Side-chain substitutions in a minibinder against a hemerythrin-like protein

A surface that mixes greasy and polar groups poses a chemical problem: a binder must bury the former without stranding the latter away from water. This site, on a hemerythrin-like domain-containing protein from an unclassified Candidatus Accumulibacter, set tryptophan, valine and leucine among arginines and threonines. All structures and changes in binding described here came from computational prediction, with nothing measured at the bench.

Target sequence: MTQMRTLVKWDDSYSLELPEIDAQHRTLLELINSLWQAIVTQTSAEHLLPHVEALERYTLTHFAEEEQFMLASGYPRLEEHRAAHRSFEQRIAGEKAIVLDGGFVRLDLVRFLNDWLINHILVVDKDYAQYVKQGERPSSFLGRFFRKFA

Starting binder, 94 residues: PNEIFRLRVDPDRRFRDRDDLRRYHDRIMDRIDDILRRGFREAGMDGAQAEQLIEPIFQVVNFDFDDDRRDDDDVFRDFLRAARRLQRRLRRLQ

Predicted structure:
Amino acid sequence: MTQMRTLVKWDDSYSLELPEIDAQHRTLLELINSLWQAIVTQTSAEHLLPHVEALERYTLTHFAEEEQFMLASGYPRLEEHRAAHRSFEQRIAGEKAIVLDGGFVRLDLVRFLNDWLINHILVVDKDYAQYVKQGERPSSFLGRFFRKFA
Amino acid sequence: PNEIFRLRVDPDRRFRDRDDLRRYHDRIMDRIDDILRRGFREAGMDGAQAEQLIEPIFQVVNFDFDDDRRDDDDVFRDFLRAARRLQRRLRRLQ
């Protein structure tokens, strides 16, 4: 029996102590790992497209829910968050278009997805989670994230 | 010898800085993409063979260039080590 290899394992340090958001982040990790495994073991557009589409659909839902939570709480960095989400969505839509045109999903996409998600969890979403619990708490890492990914 | 699975890694490669390493890494990733596509289409690589490449490819693709806690020379050596591991695994596919 071949055991599925994981690009990124869930780590307890990724938890925001927000169970619904944590569950969504686990699902995103599973979708990214599934896409990576498909790229390495099945490289045809026919096999890759469902993985890209699943990631796209779940990402849109997750971002919409995150943005609603941030709006309702008055989180001051909502617009920076939205810009990062739009940039990520544009990247996924571009990759989907390539696959629809008979192309292949490249390994640099998976590295981008992995880097983006972990930084999103560790820097940006943690800032939001702390804001909800304790009020505003400036972070020196937020500027670097938004410059890189927004 | 099957050129489709060849990954060229210079064990003595010198890097000026981490941006130079990042550019080299991009070329290695492009080559890995080509190896996978042509391995399936032209060399008859099957899923079981591809499964053997998952971990070595992961070590190269997900390599961390931005860990400021580490010395540049250690980062360069560790990347080349990961790339050579993948190279050795690919040689088994001929």
């Amino acid at each position: 029996m071949t055991q599925m290899r994981t690009l990124v394992k869930w780590d307890d340090s990724y938890s925001l102590e927000l169970p619904e958001i944590d569950a969504q982040h686990r699902t995103l990790l599973e979708l990214i790992n599934s896409l990576w495994q498909a790229i390495v073991t099945q490289t045809s557009a026919e096999h890759l497209l469902p993985h890209v589409e699943a990631l796209e659909r779940y990402t849109l839902t997750h971002f919409a829910e995150e943005e609603q939570f941030m709006l309702a709480s008055g989180y001051p960095r909502l617009e920076e968050h939205r810009a990062a989400h739009r940039s990520f969505e544009q990247r996924i839509a571009g990759e989907k278009a390539i696959v629809l045109d008979g192309g292949f999903v490249r390994l640099d996409l998976v590295r981008f997805l992995n880097d983006w998600l972990i930084n999103h969890i560790l820097v940006v979403d943690k800032d939001y989670a702390q804001y909800v619990k304790q009020g505003e708490r400036p972070s020196s890492f937020l500027g670097r994230f938004f410059r890189k990914f927004a | 010898p099957n050129e489709i699975f060849r990954l060229r890694v210079d064990p003595d490669r010198r890097f000026r800085d981490r941006d130079d390493l990042r550019r080299y890494h991009d070329r290695i990733m492009d080559r890995i993409d080509d190896i996978l596509r042509r391995g399936f289409r032209e060399a008859g690589m099957d899923g079981a063979q591809a499964e053997q490449l998952i971990e070595p490819i992961f070590q190269v693709v997900n390599f961390d260039f931005d860990d400021d806690r580490r010395d540049d020379d250690d980062v360069f050596r560790d990347f080349l080590r990961a790339a050579r591991r993948l190279q050795r695994r690919l040689r088994r596919l001929q």

The binder lay with its first two helices and the following loop against the target's helical Trp36, Val40, Leu107 and Arg111 and nearby loops. Each mutant was made from, and compared with, the best design so far, called the parent. Substitutions always refer to the binder.

Mutant 1. E51R reversed the charge of Glu51, a second-helix residue that only grazed the target's Gln3 and Thr41. Per the model, it probably lowered affinity sharply, and it was dropped. No reliable bound structure emerged. Repulsion from the target's Arg5 was conceivable, but such faint original contacts did not explain the loss.

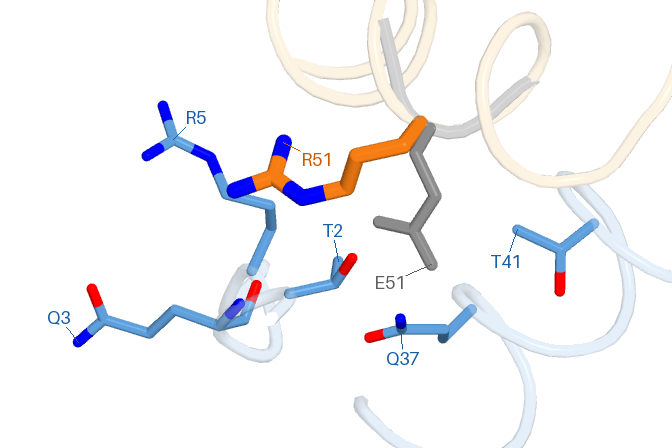
E51R overlaid on the parent's pose near the target's Gln3, Arg5 and Thr41, with the old side chain gray, the new one orange and target residues blue. Only one of the repeated predictions is pictured each time, with dashes for its possible hydrogen bonds; the text follows the consensus of the predictions, so the two can differ.

Mutant 2. D30N altered first-helix Asp30, which had no stable target contact, and N62F replaced second-helix Asn62, which hydrogen-bonded to the target's Asn114. Predicted binding improved, and this mutant became the parent. Asn30 hydrogen-bonded to the target's Arg106, while Phe62 rested against Val8, Trp36, Arg111 and Asn114. Covering nonpolar surface with a ring plausibly outweighed the lost hydrogen bond, although neither substitution was tested alone.

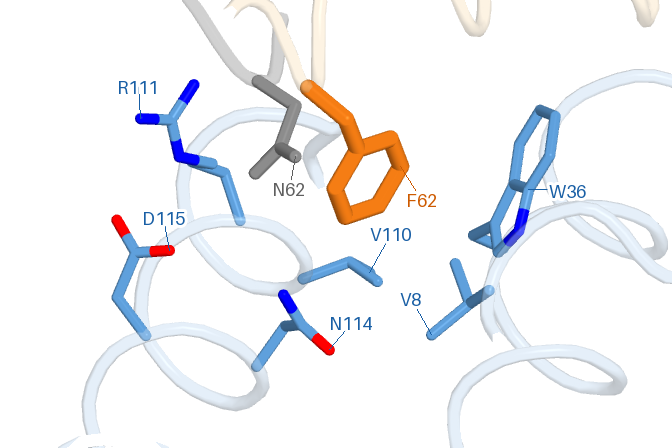
N62F beside the target's Val8, Trp36, Arg111 and Asn114.

Mutant 3. F40I and F58L removed two aromatic rings: first-helix Phe40 had lain against the target's Thr41 and Thr43, and second-helix Phe58 against Leu7, Val8 and Trp36. Versus the parent, this mutant was probably the weaker binder, and it was set aside. Ile40 merely brushed the target, and Leu58 no longer reached Val8. Either smaller side chain could have loosened the fit.

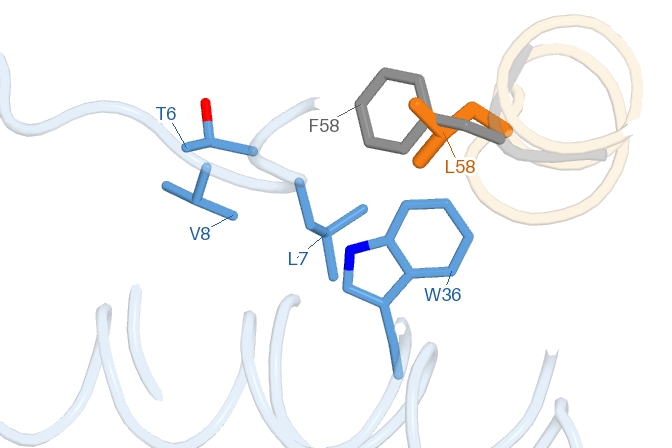
F58L beside the target's Leu7, Val8 and Trp36.

Mutant 4. A50E put a long acidic side chain in place of second-helix Ala50, which sat against the target's Thr41. In the prediction it appeared to compromise binding, so alanine stayed. Glu50 still touched Thr41, but the binder's Ile54, one turn along, lost contact with Trp36, Gln37 and Thr41. A small residue may have let this helix approach more closely.

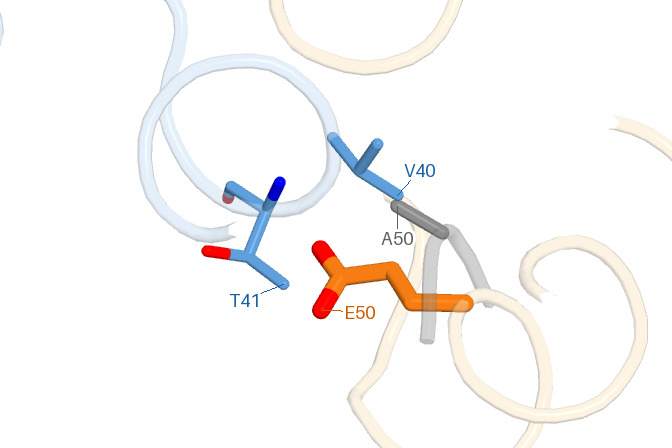
A50E beside the target's Val40 and Thr41.

Mutant 5. V61K and F63L changed second-helix Val61, which touched the target's Leu107, and loop residue Phe63; both hydrogen-bonded through the backbone with the target's Arg111. The pair was predicted to impair binding severely and was discarded. The model could not place the binder with confidence. Lysine would have brought a positive charge close to greasy Leu107 and positive Arg111, though F63L may have contributed too.

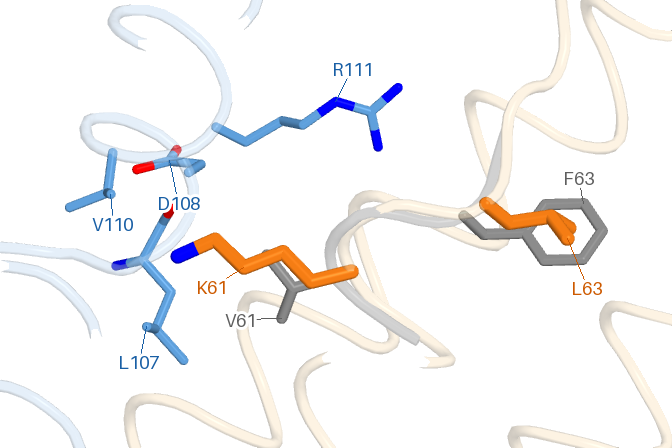
V61K and F63L overlaid on the parent's pose near the target's Leu107 and Arg111.

Mutant 6. E51D shortened Glu51, which skimmed the target's Arg5 and Thr41, and F62E replaced the ring lying against Val8, Trp36, Arg111 and Asn114. Per the model, they probably lowered affinity greatly, and the parent was retained. No dependable complex was found. A carboxylate is costly to bury against valine and tryptophan, making F62E a reasonable suspect, but position 51 had already proved sensitive.

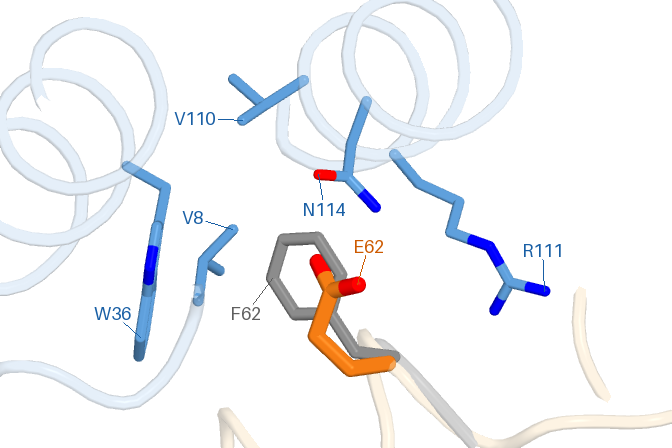
F62E overlaid on the parent's pose near the target's Val8, Trp36 and Arg111.

Mutant 7. L36W enlarged first-helix Leu36, which touched the target's Val40, and I54F enlarged second-helix Ile54, nestled against Arg5, Trp36, Gln37 and Thr41. Predicted binding was greatly reduced, and neither was kept. The binder's position became uncertain. Two bulky rings may have overfilled a region already occupied by aliphatic side chains.

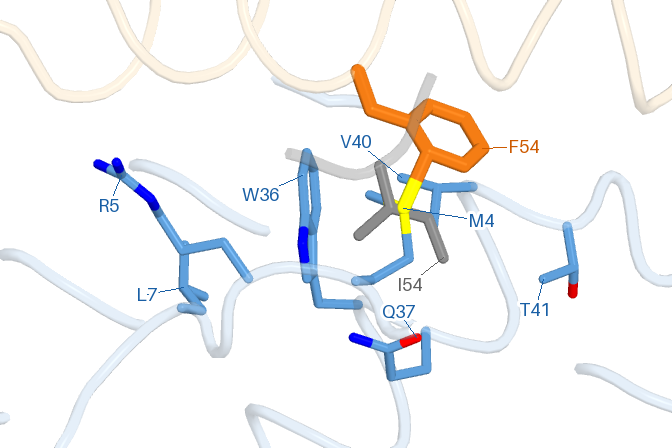
I54F beside the target's Arg5, Trp36, Gln37 and Thr41.

Mutant 8. I54V trimmed that same isoleucine, while F62W expanded the ring that met the target's Val8, Trp36, Arg111 and Asn114. Versus the parent, this mutant was predicted to be a much weaker binder and was rejected. Val54 kept Arg5 and Trp36 but exchanged Gln37 and Thr41 for Val40; Trp62 gained Val110 and lost Arg111. Both remained hydrophobic, which suggested that shape mattered too, without revealing which substitution cost more.

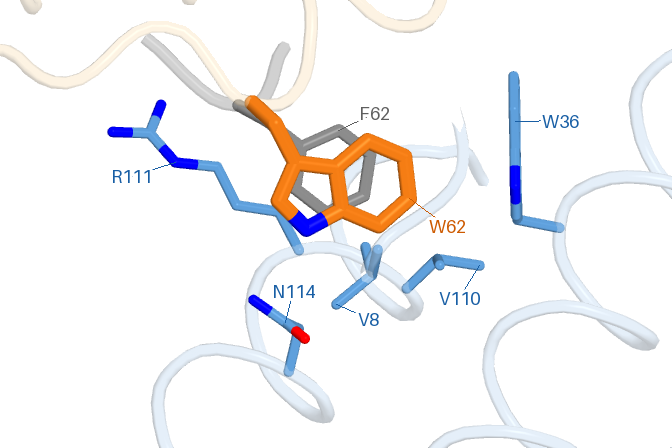
F62W beside the target's Val8, Trp36, Val110 and Arg111.

Mutant 9. F58V alone replaced the ring spanning the target's Leu7, Val8 and Trp36. In the model it appeared to compromise binding badly, so Phe58 remained. Of those partners, Val58 reached only Trp36. The binder's Leu36, Ala50 and Ile54 also lost contacts, although its Glu55 gained a salt bridge to the target's Arg5. Valine was probably too short to cover the patch, and it is less comfortable in a helix.

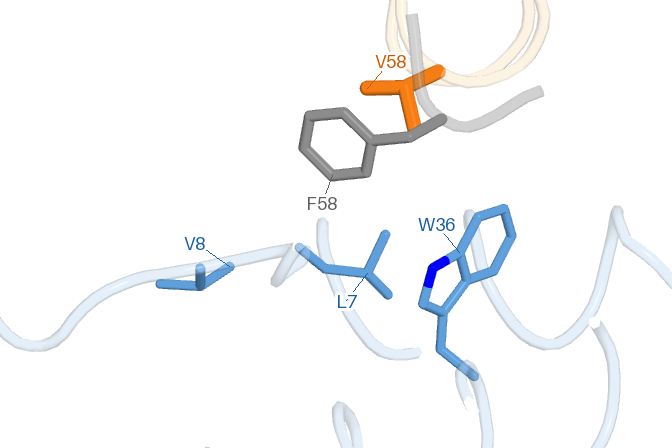
F58V beside the target's Leu7, Val8 and Trp36.

Mutant 10. F58L, now without F40I, again replaced the phenylalanine touching the target's Leu7, Val8 and Trp36. It was predicted to impair binding, though less than valine had, and was not adopted. Leu58 held Leu7 and Trp36 but missed Val8, and the binder's Ile54 slipped away from Gln37 and Thr41. The order of phenylalanine, then leucine, then valine suggested that nonpolar reach counted here.

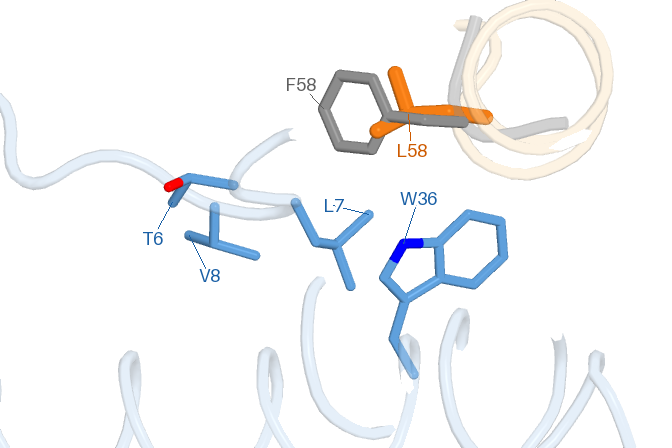
F58L beside the target's Thr6, Leu7, Val8 and Trp36.

Mutant 11. N30H replaced the asparagine hydrogen-bonded to the target's Arg106, and F58K replaced the ring on Leu7, Val8 and Trp36. Per the model, the pair probably lowered affinity steeply, and it went no further. No trustworthy binding arrangement resulted. Lysine had length, but its charged tip seemed ill suited to a greasy patch; the effect of histidine could not be separated.

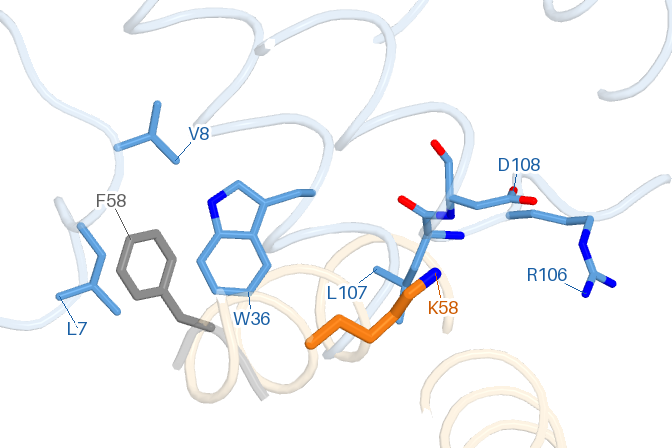
F58K overlaid on the parent's pose near the target's Leu7, Val8 and Trp36.

Mutant 12. I54F was combined with E55W on the second helix, where Ile54 had contacted the target's Arg5, Trp36, Gln37 and Thr41, and Glu55 had only just reached Leu7. Predicted binding fell far below the parent's, and both were abandoned. The modelled placement was unreliable. Both mutants containing Phe54 had now fared poorly, consistent with crowding, although each carried a new tryptophan as well.

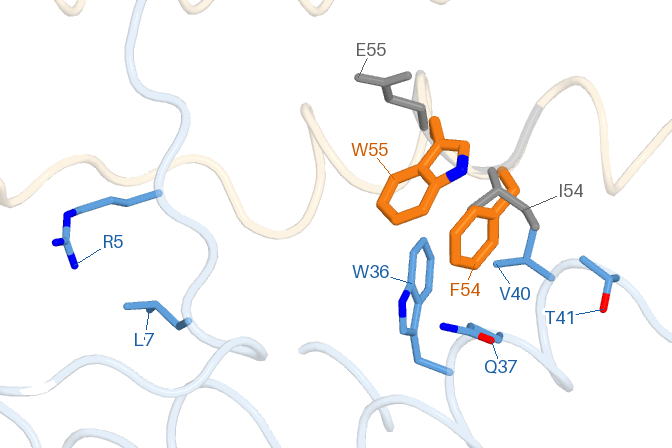
I54F and E55W beside the target's Arg5, Leu7, Trp36 and Gln37.

Mutant 13. D33L replaced first-helix Asp33, which lay against the target's Phe104, Arg106 and Leu107 and hydrogen-bonded to the Leu107 backbone, close to the like-charged Asp108. F65Y added a hydroxyl to loop residue Phe65, which rested on the target's Arg111. Versus the parent, this mutant was probably a far weaker binder and was not pursued. It yielded no convincing complex. Leucine would have relieved any repulsion but forfeited a side-chain hydrogen bond, perhaps a poor trade; the tyrosine's share remained unknown.

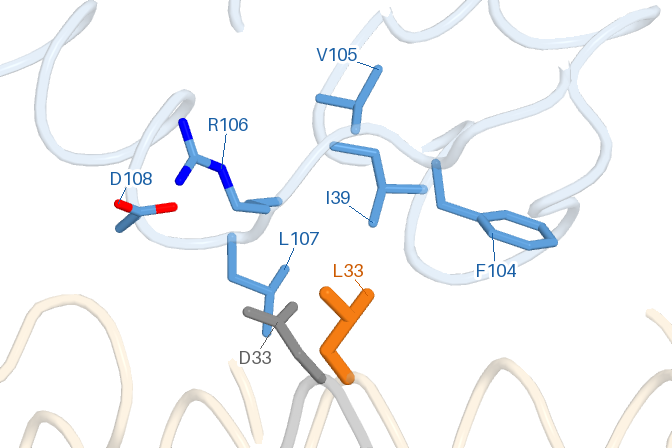
D33L beside the target's Phe104, Arg106, Leu107 and Asp108.

Mutant 14. F40H put a smaller, polar ring in place of Phe40, which leaned on the target's Thr41 and Thr43. In the prediction it appeared to boost binding, and this mutant became the parent. His40 kept the Thr41 contact and hydrogen-bonded to the backbone of the target's Val40. Imidazole probably suited this polar helix end because it could both lie against the surface and donate a hydrogen bond, which phenylalanine and isoleucine side chains cannot.

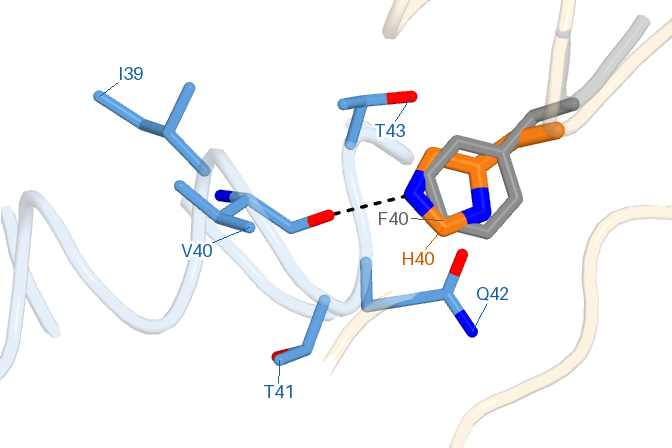
F40H beside the target's Val40, Thr41 and Thr43.

Mutant 15. E51R was paired with D73R; Glu51 had just brushed the target's Thr2 and Gln3, and third-helix Asp73 had no lasting target contact. Together they were predicted to improve binding, and both were kept. Arg51 only grazed Thr41 and Arg73 still had no steady partner, so their own contacts did not explain the gain. Elsewhere, the binder's Glu55 settled against the target's Met4 and Thr6, and Phe58 reached Arg5. E51R had fared very badly on the starting design, so its effect evidently depended on the surrounding sequence.

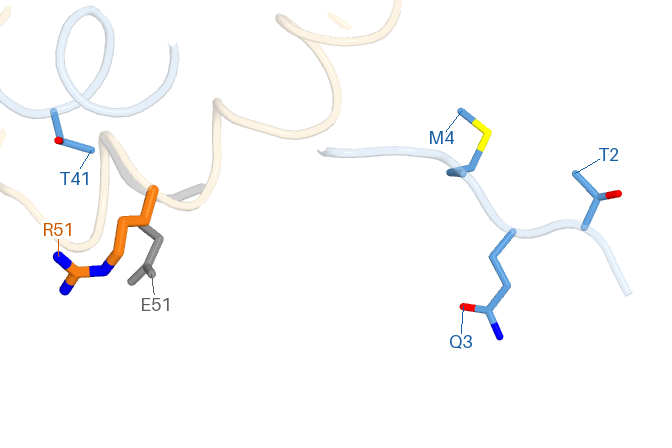
E51R beside the target's Thr2, Gln3, Met4 and Thr41.

The best design was mutant 15, carrying D30N, F40H, E51R, N62F and D73R. It had a confidently modelled interface and was predicted to bind far better than the starting design.

Final binder: PNEIFRLRVDPDRRFRDRDDLRRYHDRIMNRIDDILRRGHREAGMDGAQARQLIEPIFQVVFFDFDDDRRDDRDVFRDFLRAARRLQRRLRRLQ

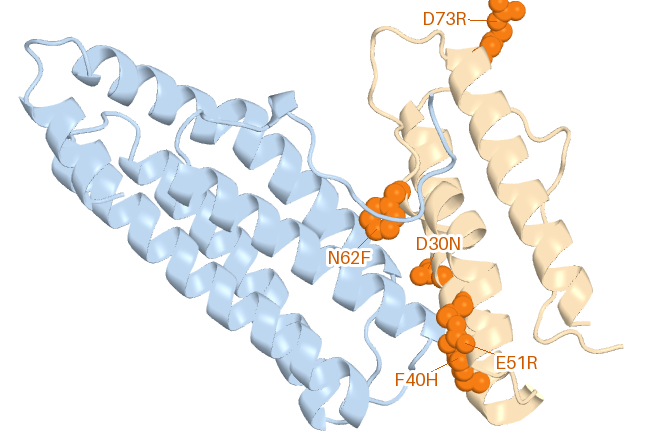
The final complex, with the target pale blue, the binder pale orange and side chains that differ from the start shown as orange spheres.

The predictions favored a closely fitted hydrophobic center on the binder's second helix. Phe58 covered the target's Leu7, Val8 and Trp36, and Phe62 extended that cover toward Val110, Arg111 and Asn114. Beside them, aliphatic Ile54 and Val61 and small Ala50 were preferred to the alternatives tried. At the edges, the favored designs supplied hydrogen bonds to the target's backbone, from His40 to Val40 and from Asp33 to Leu107, while the binder's backbone at 61 and 63 engaged the target's Arg111. Asn30 was retained, but its bond to the target's Arg106 was not among the final contacts.

The clearest things to avoid, by these predictions, were a smaller side chain at binder position 58 and glutamate at 50. Charges at 58, 61 or 62, extra bulk at 36, 54, 55 or 62, and leucine at 33 were also disfavored, though only in paired substitutions. Arginine at 51 was favored only in a later background together with Arg73, so it offered no general rule about charge.